# Side-chain swaps in a minibinder against a pyridoxamine 5'-phosphate oxidase family protein

The binder covered a largely hydrophobic patch of β-strands, edged by loops and helices rich in charged residues. This surface belongs to a pyridoxamine 5'-phosphate oxidase family protein from Rhodospirillales.

Target sequence: MAFSQQIKDLIFNAHKDHCVCMLATVGDDGPNISPKGSVIIYDDEHLAYWERSKKAALKNVQNDNRVVVMYSNKALAEGGGLDLPGGIIRFYGTAEIHERGEFRDKVRTMLQEREIDHEGAEEGFAVLIKLDRAVDMRGKPVN

Starting minibinder, 76 residues: SEDFDFDSDFSEEDQKAVDDLLNDVSGGNAQEAAKASGISLAKLFAFAIYLYAEDDDDGDFTLAELARLYKERFGQ

Folding the sequences together gives this model.
Amino acid sequence: MAFSQQIKDLIFNAHKDHCVCMLATVGDDGPNISPKGSVIIYDDEHLAYWERSKKAALKNVQNDNRVVVMYSNKALAEGGGLDLPGGIIRFYGTAEIHERGEFRDKVRTMLQEREIDHEGAEEGFAVLIKLDRAVDMRGKPVN
Amino acid sequence: SEDFDFDSDFSEEDQKAVDDLLNDVSGGNAQEAAKASGISLAKLFAFAIYLYAEDDDDGDFTLAELARLYKERFGQ
């Protein structure tokens, strides 16, 4: 199962499109919701994001690595000729934290300039999300 | 007005998608947190997106924090 280039571009350009991928993680006191501007489709089986704030979302993943990512684009929901009904993609998977090594180095090269310019970016961790599934708003696979 | 109302922009299908997503990572605790706050999960989720756009930076929120920030901004 492979993501189309159109889907890859939507996720990569989320910030440019005035959108953001929302990371949800498992917390002791309920879920954490973390807008992450760096989310990309890393390959056919993974998302990646750059964890530079290292707050509750990171601690949650270290304790329970199940994660969900939601992309929402209202403009796609309202436009004709869409491949993505509702403008929503939900990604389900498990997180792998890379504080150093080849996967961190590769994700670092994929970051947009705006992500590199944030405080703490140089010390960030790459997080790969091994995908179990990616579905639209009605649960239909998008890949 | 500066009133924020994402409920008019979220369909019932959008709200269900958010509910399903958060239930998958919370075992149902997310809906109890939203009920305690008086603010729907979909609205809190949309508010986090709004904060990202306003701050132009990543965020990290519990539902309780989102509800508190929402009430501070909009007065419930």
């Amino acid at each position: 199962m492979a993501f189309s280039q159109q889907i890859k571009d939507l996720i990569f350009n989320a910030h440019k499109d005035h959108c953001v991928c929302m990371l949800a993680t498992v917390g002791d006191d309920g879920p954490n919701i973390s807008p992450k501007g760096s989310v990309i489709i890393y390959d056919d089986e993974h998302l990646a994001y750059w964890e530079r704030s290292k707050k509750a979302a990171l601690k949650n993943v270290q304790n329970d690595n199940r994660v969900v990512v939601m992309y929402s684009n209202k403009a796609l929901a309202e436009g004709g000729g869409l491949d993505l009904p509702g403008g929503i993609i939900r990604f389900y998977g498990t997180a792998e934290i890379h504080e150093r090594g080849e996967f961190r180095d590769k994700v670092r090269t994929m970051l947009q300039e705006r992500e590199i310019d944030h405080e703490g970016a140089e010390e960030g961790f790459a997080v790969l999300i091994k995908l179990d599934r990616a579905v639209d708003m009605r649960g239909k696979p998008v890949n | 007005s500066e009133d924020f109302d994402f409920d008019s922009d979220f369909s019932e299908e959008d709200q269900k998608a958010v509910d399903d997503l958060l239930n998958d990572v919370s075992g149902g605790n997310a809906q109890e947190a939203a009920k305690a706050s008086g603010i729907s999960l979909a609205k809190l989720f949309a508010f986090a997106i709004y904060l990202y756009a306003e701050d132009d930076d990543d965020g990290d929120f519990t539902l309780a924090e989102l509800a508190r920030l929402y009430k501070e901004r909009f007065g419930q």

The structures and the direction of every binding change came from computation, with no measurement to confirm them. Each design was made from the current lead, initially the starting sequence, and compared with it. Swapped residues are the binder's, and the partners they touched are the target's.

## D9E and F61Q

Both positions lay in loops. D9 made a backbone hydrogen bond to target K74, while F61 paired backbones with I33 and rested on P35. Predicted binding was greatly reduced. E9 only grazed K74, and Q61 lost the I33 and P35 contacts, so either swap could have contributed.

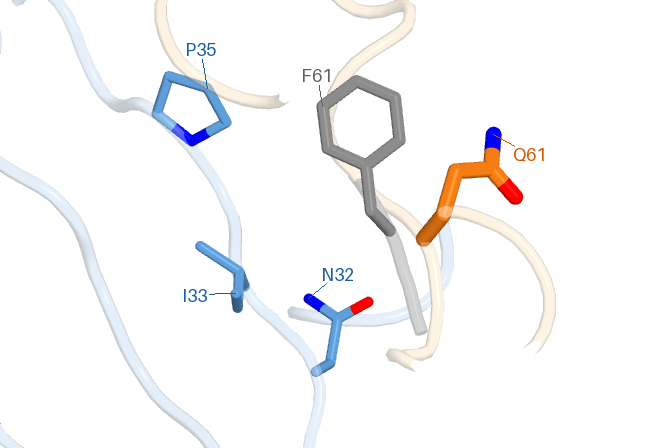
F61Q near target N32, I33 and P35, with the old side chain gray, the new one orange and the target blue. Only one of the repeated predictions is pictured each time, with dashes for its possible hydrogen bonds; a bond that most other predictions lack is treated as absent in the text.

## D9Y

D9 reached target K74 only through a backbone hydrogen bond. Tyrosine improved predicted binding, and this design became the current lead. Y9 kept the bond and also lay against K74, probably because a ring suits lysine's long aliphatic stem.

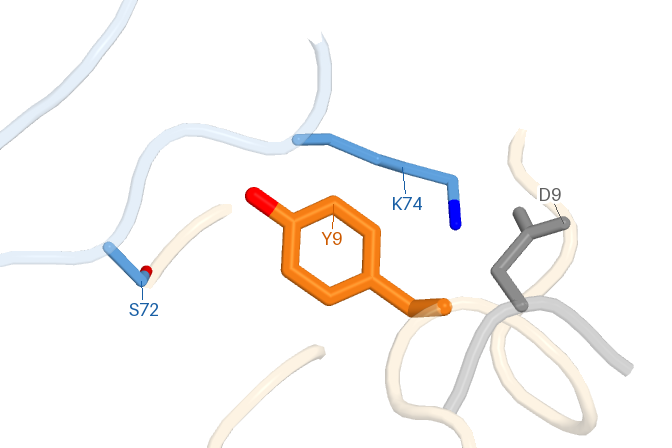
D9Y beside target S72 and K74.

## Y52I

Y52, in helix 3, nestled among target H15, V20, P35 and G37 and hydrogen-bonded to R114. Predicted binding was sharply reduced. Isoleucine touched only P35, suggesting that a short, branched side chain could not span this pocket.

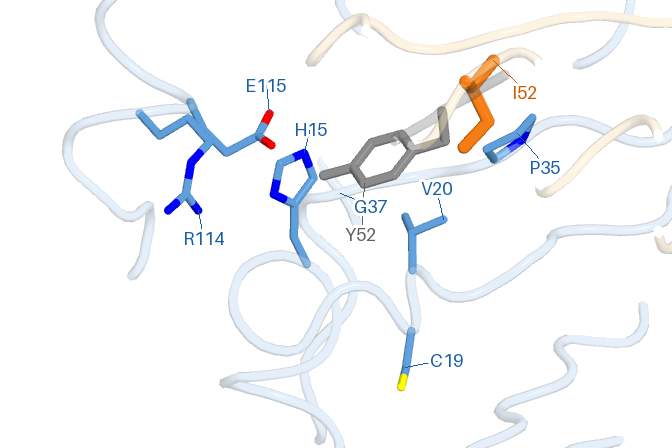
Y52I among target H15, V20, P35, G37 and R114.

## D58S

Loop residue D58 formed a salt bridge with target R52, hydrogen-bonded to the G37 backbone and touched P35 and K36. Serine greatly reduced predicted binding. It held no lasting contact, so the aspartate's interactions apparently outweighed any repulsion from nearby target E115.

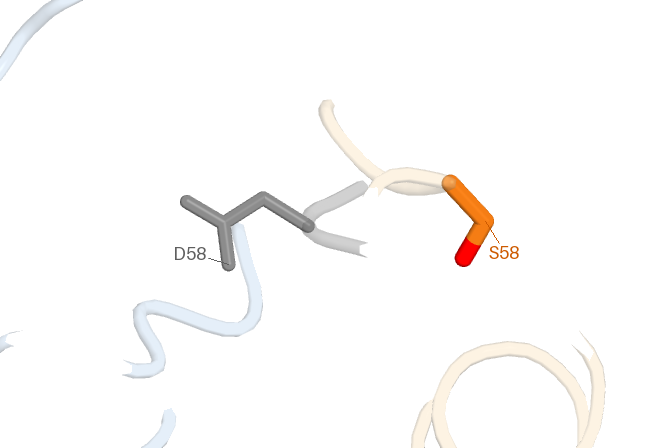
D58S, with the old binder laid onto the new pose.

## E13Q and Y52F

E13, in helix 1, paired with target R138, and Y52 hydrogen-bonded to R114. Predicted binding was essentially unchanged. Both polar links disappeared, but F52 retained the pocket contacts, implying that the ring mattered more than its hydroxyl.

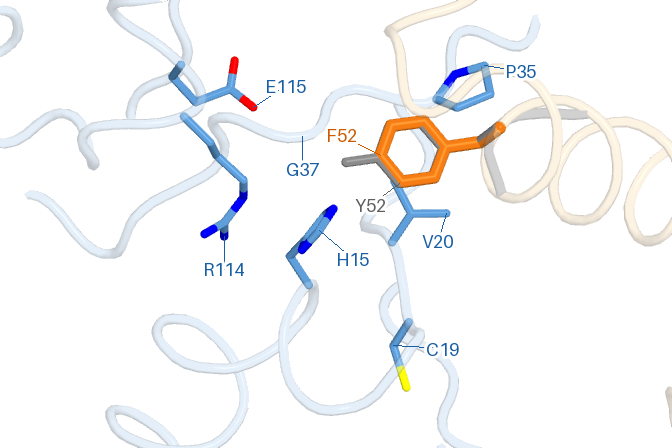
Y52F among target H15, V20, P35 and R114.

## Y52I and D57N

Binder Y52 filled its pocket, while loop residue D57 bridged to target R52 and touched H118. The pair of swaps strongly reduced predicted binding. I52 reached only M22 and P35, and N57 lost the salt bridge. Y52I had been costly alone, so the share due to D57N was unclear.

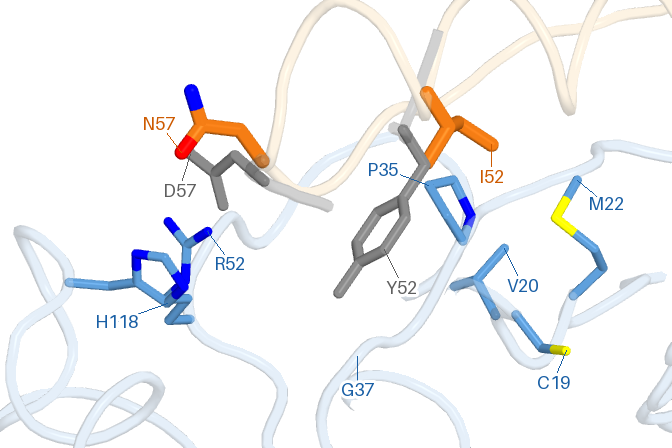
Y52I and D57N near target M22, P35, R52 and H118.

## D14E and L21M

On helix 1, D14 touched target I88 and M137, and L21 touched V68, M70 and R90. Predicted binding improved, and both swaps were carried forward. E14 added a salt bridge to K74 and contact with G86, while M21 stayed on V68 and M70. Glutamate's extra reach may have helped, though neither swap was tested alone.

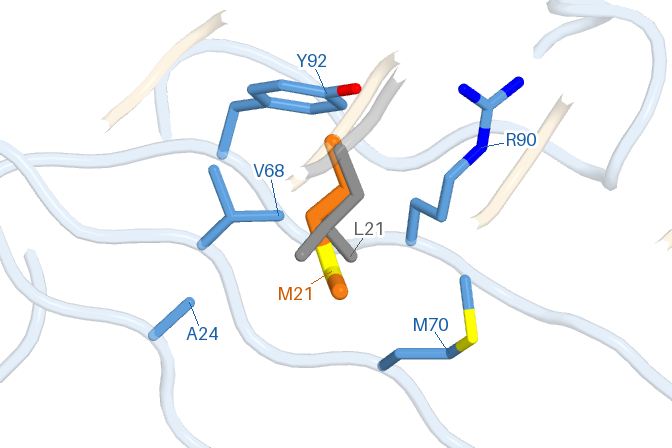
L21M near target V68, M70 and R90.

## M21L and F61W

M21 sat on target V68 and M70, and F61 lay along N32, I33 and P35. This design left predicted binding about the same. Leucine regained R90, and tryptophan kept I33 and P35, so both sites seemed to accept a similar hydrophobic residue.

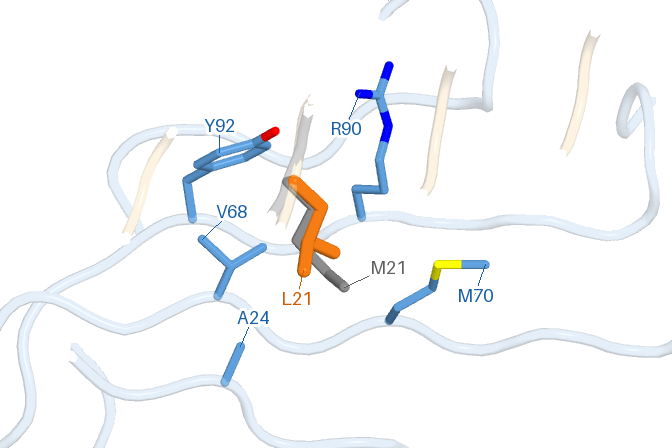
M21L near target V68, M70 and R90.

## E14D and S26T

E14 bridged to target K74, and S26, further along helix 1, touched G30 and P31. Predicted binding hardly moved. T26 stayed on P31, while D14 lost the bridge, which suggested that this charge pair was dispensable.

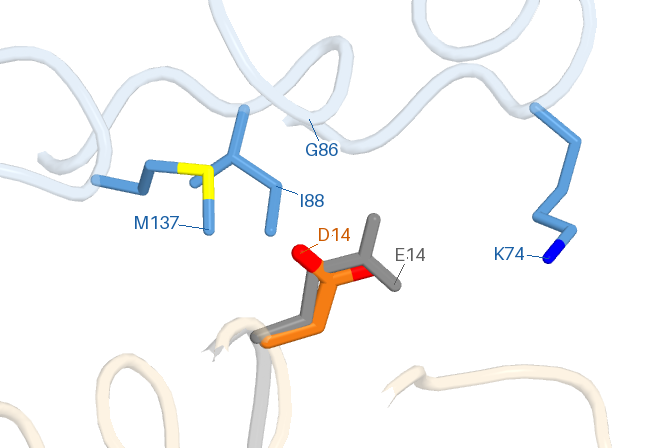
E14D near target K74, G86, I88 and M137.

## V18L, M21I and L66A

V18 and M21 both touched target M70, and L66, in helix 4, touched I33. Predicted binding was reduced. L18 and I21 kept their partners, but A66 no longer reached the target. Thinner packing around I33 was a plausible cause, though not an isolated one.

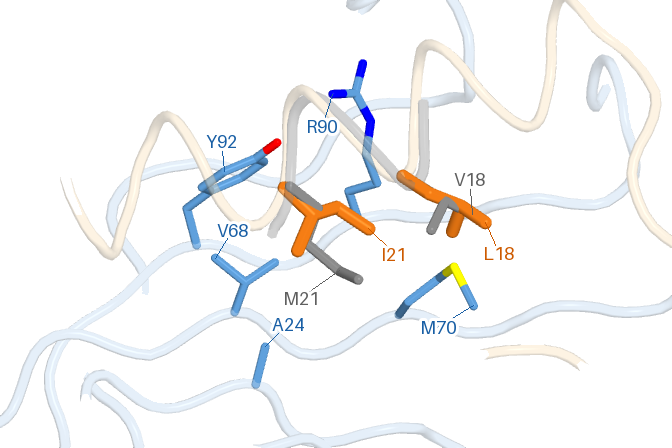
M21I and V18L near target V68, M70 and R90.

## Y9D, E13D and A30F

Y9 leaned on target K74, E13 paired with R138, and A30, in helix 2, touched P31. Overall, predicted binding was unchanged. The K74 packing and R138 bridge went, while F30 spread onto A24, N32 and I33. Gains and losses may have cancelled.

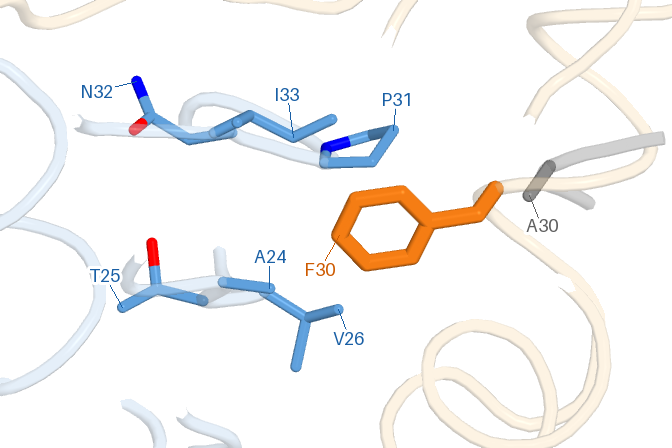
A30F near target A24, P31, N32 and I33.

## G59Y

Loop residue G59 shared a backbone hydrogen bond with target P35. Tyrosine reduced predicted binding. The bond was lost, and the ring merely brushed I33, S34 and P35. Glycine probably allowed a close approach or backbone shape that tyrosine could not match.

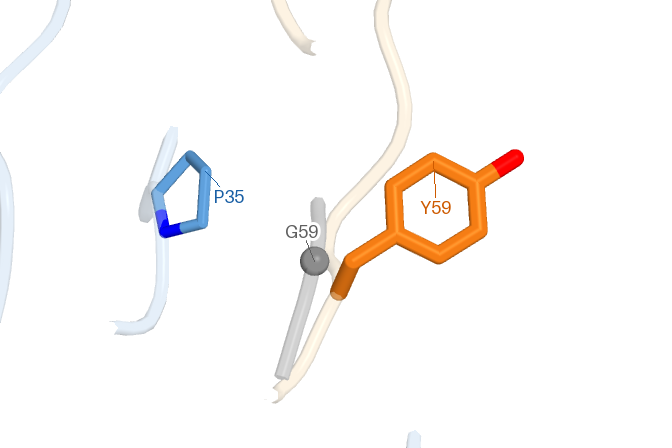
G59Y beside target P35.

## E14D and V25I

E14 paired with target K74, and V25, in helix 1, touched P31, V67 and V68. No clear change in predicted binding followed. I25 traded P31 for V26 and R66, apparently an acceptable fit, and the K74 bridge again seemed expendable.

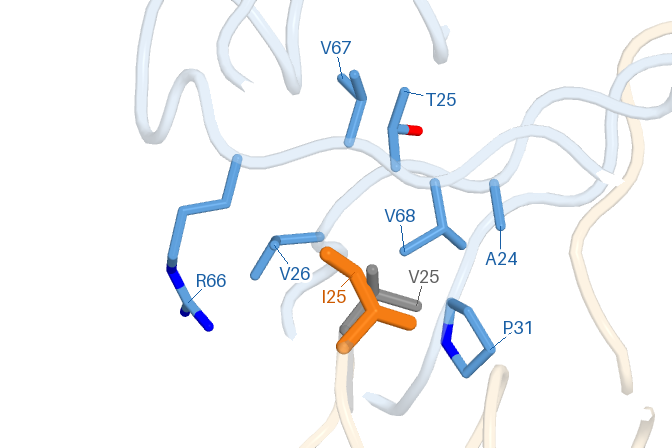
V25I near target V26, P31, R66, V67 and V68.

## E13W, F45I and L63Y

E13 bridged to target R138. F45, in helix 3, covered M22, I33 and M70, and L63, in helix 4, covered P31 and I33. Predicted binding fell steeply. W13 lost the bridge, I45 kept only I33, and Y63 scarcely met P31. Poorer coverage of the hydrophobic patch was the likely reason.

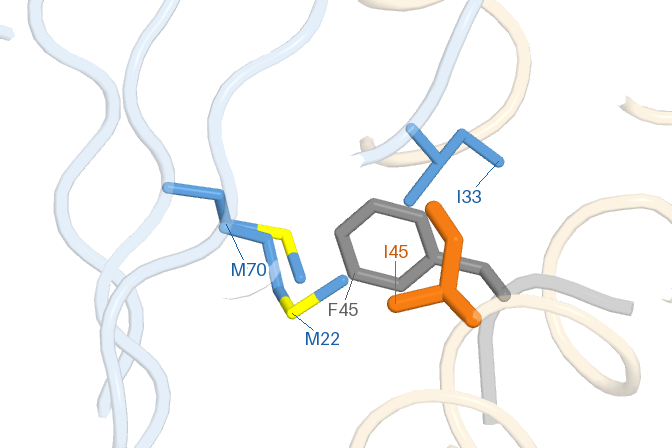
F45I near target M22, I33 and M70.

## M21Y, L22V and D60V

In helix 1, M21 touched target V68 and M70, and L22 touched P31 and I33. Loop residue D60 hydrogen-bonded to N32 and the backbones of A56 and A57. Predicted binding was heavily reduced. Y21 gained contacts, but V22 lost I33 and V60 lost those hydrogen bonds. The losses may have dominated, although crowding by tyrosine was also possible.

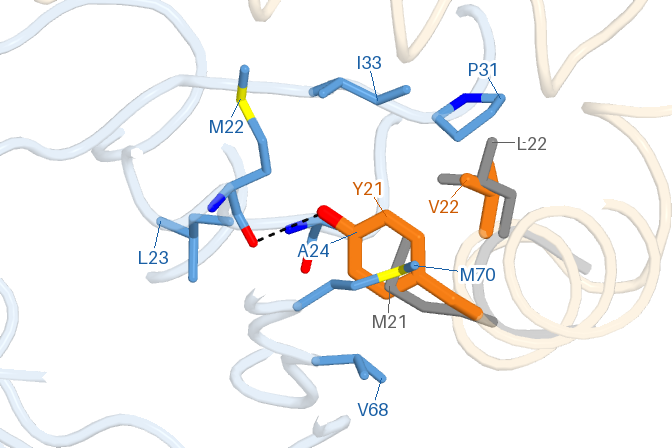
M21Y and L22V near target M22, A24, P31, I33 and M70.

## Y52Q, D58E and D60Y

Binder Y52 occupied its pocket, D58 held target G37 and R52, and D60 bonded to N32, A56 and A57. Together the swaps reduced predicted binding. Q52 kept only V20 and P35, E58 bridged to K36 instead, and Y60 touched only K55. The new charge pair apparently could not replace the original network.

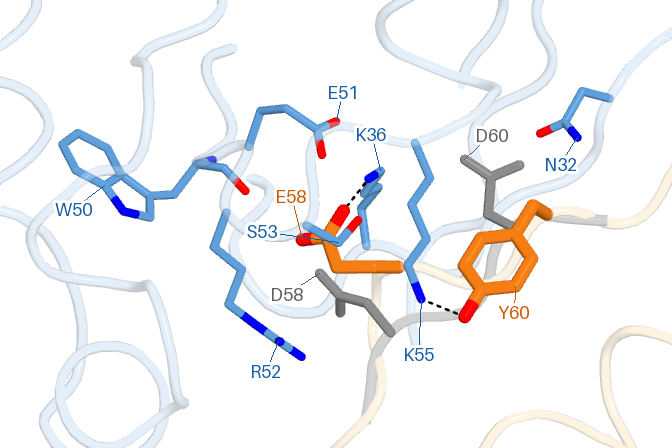
D58E and D60Y near target N32, K36, R52 and K55.

## D57Y

D57 paired with target R52 and touched H118. With tyrosine there, predicted binding was reduced. Y57 lost both partners and only skimmed P35, consistent with a preference for negative charge beside the arginine.

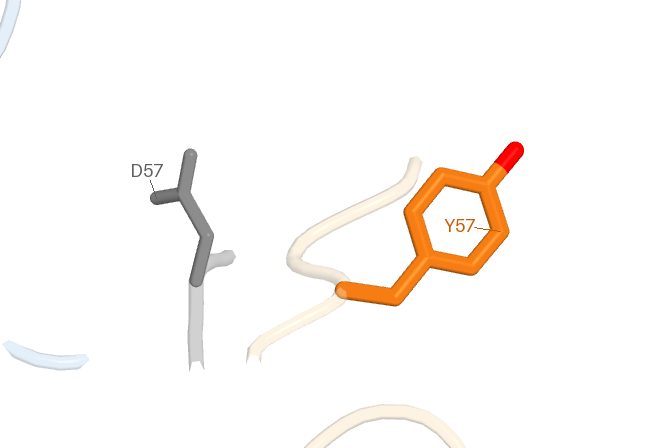
D57Y, with the old binder laid onto the new pose.

## N29A, F45Y and D55T

N29, in helix 2, grazed target D28 through P31. In helix 3, F45 covered M22, I33 and M70, while D55 had no stable partner. Predicted binding improved, making this the current lead. A29 settled on P31, Y45 kept its packing and added a hydrogen bond to the M70 backbone, and T55 remained unengaged. The new bond was an attractive explanation, but no swap could be credited individually.

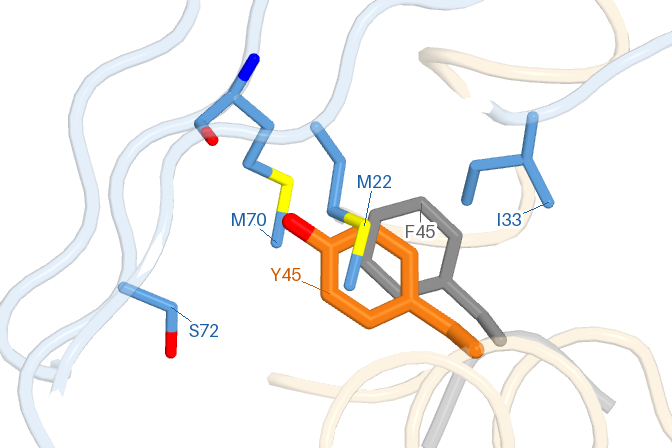
F45Y near target M22, I33, M70 and S72.

## L63D and L66A

Both helix 4 leucines lay on target I33, and L63 also touched P31 and bonded to its backbone. A large reduction in predicted binding followed. D63 kept only a P31 contact, and A66 had none. The swaps probably uncovered I33 while placing a charge against nonpolar surface.

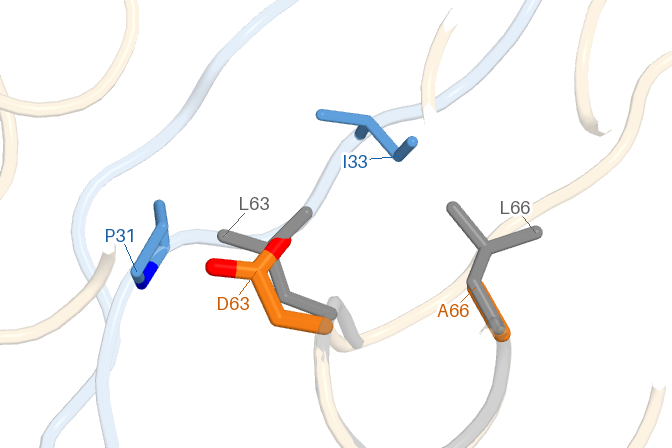
L63D and L66A near target P31 and I33.

## The resulting design and the target's preferences

The best design carried D9Y, D14E, L21M, N29A, F45Y and D55T. Its predicted binding was greatly improved over the start, and its interface was modelled with confidence.

Final sequence: SEDFDFDSYFSEEEQKAVDDMLNDVSGGAAQEAAKASGISLAKLYAFAIYLYAETDDDGDFTLAELARLYKERFGQ

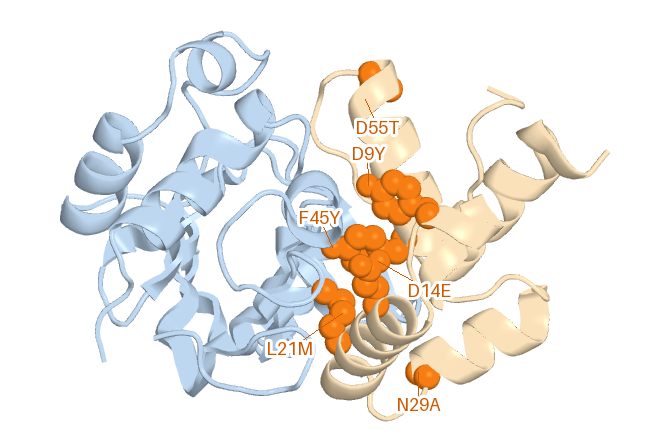
The final complex, with the target pale blue, the binder pale orange and side chains that differ from the start as orange spheres.

The predictions favored an aromatic ring at binder position 52, followed by a loop with aspartates at 57 and 58 facing target R52 and glycine at 59. Single swaps supported each of these. Combined swaps also pointed to aspartate at 60 and an aromatic residue at 61.

Over target M22, P31, I33, V68 and M70, they favored hydrophobic coverage: a ring at binder position 45, leucines at 63 and 66, and methionine or leucine at 21. Tyrosine at 9 helped at the edge, whereas the salt bridges from binder positions 13 and 14 appeared optional.

The changes to avoid, on these predictions, were removing the ring at 52, disturbing the acidic loop or its glycine, and putting small or charged side chains over target I33.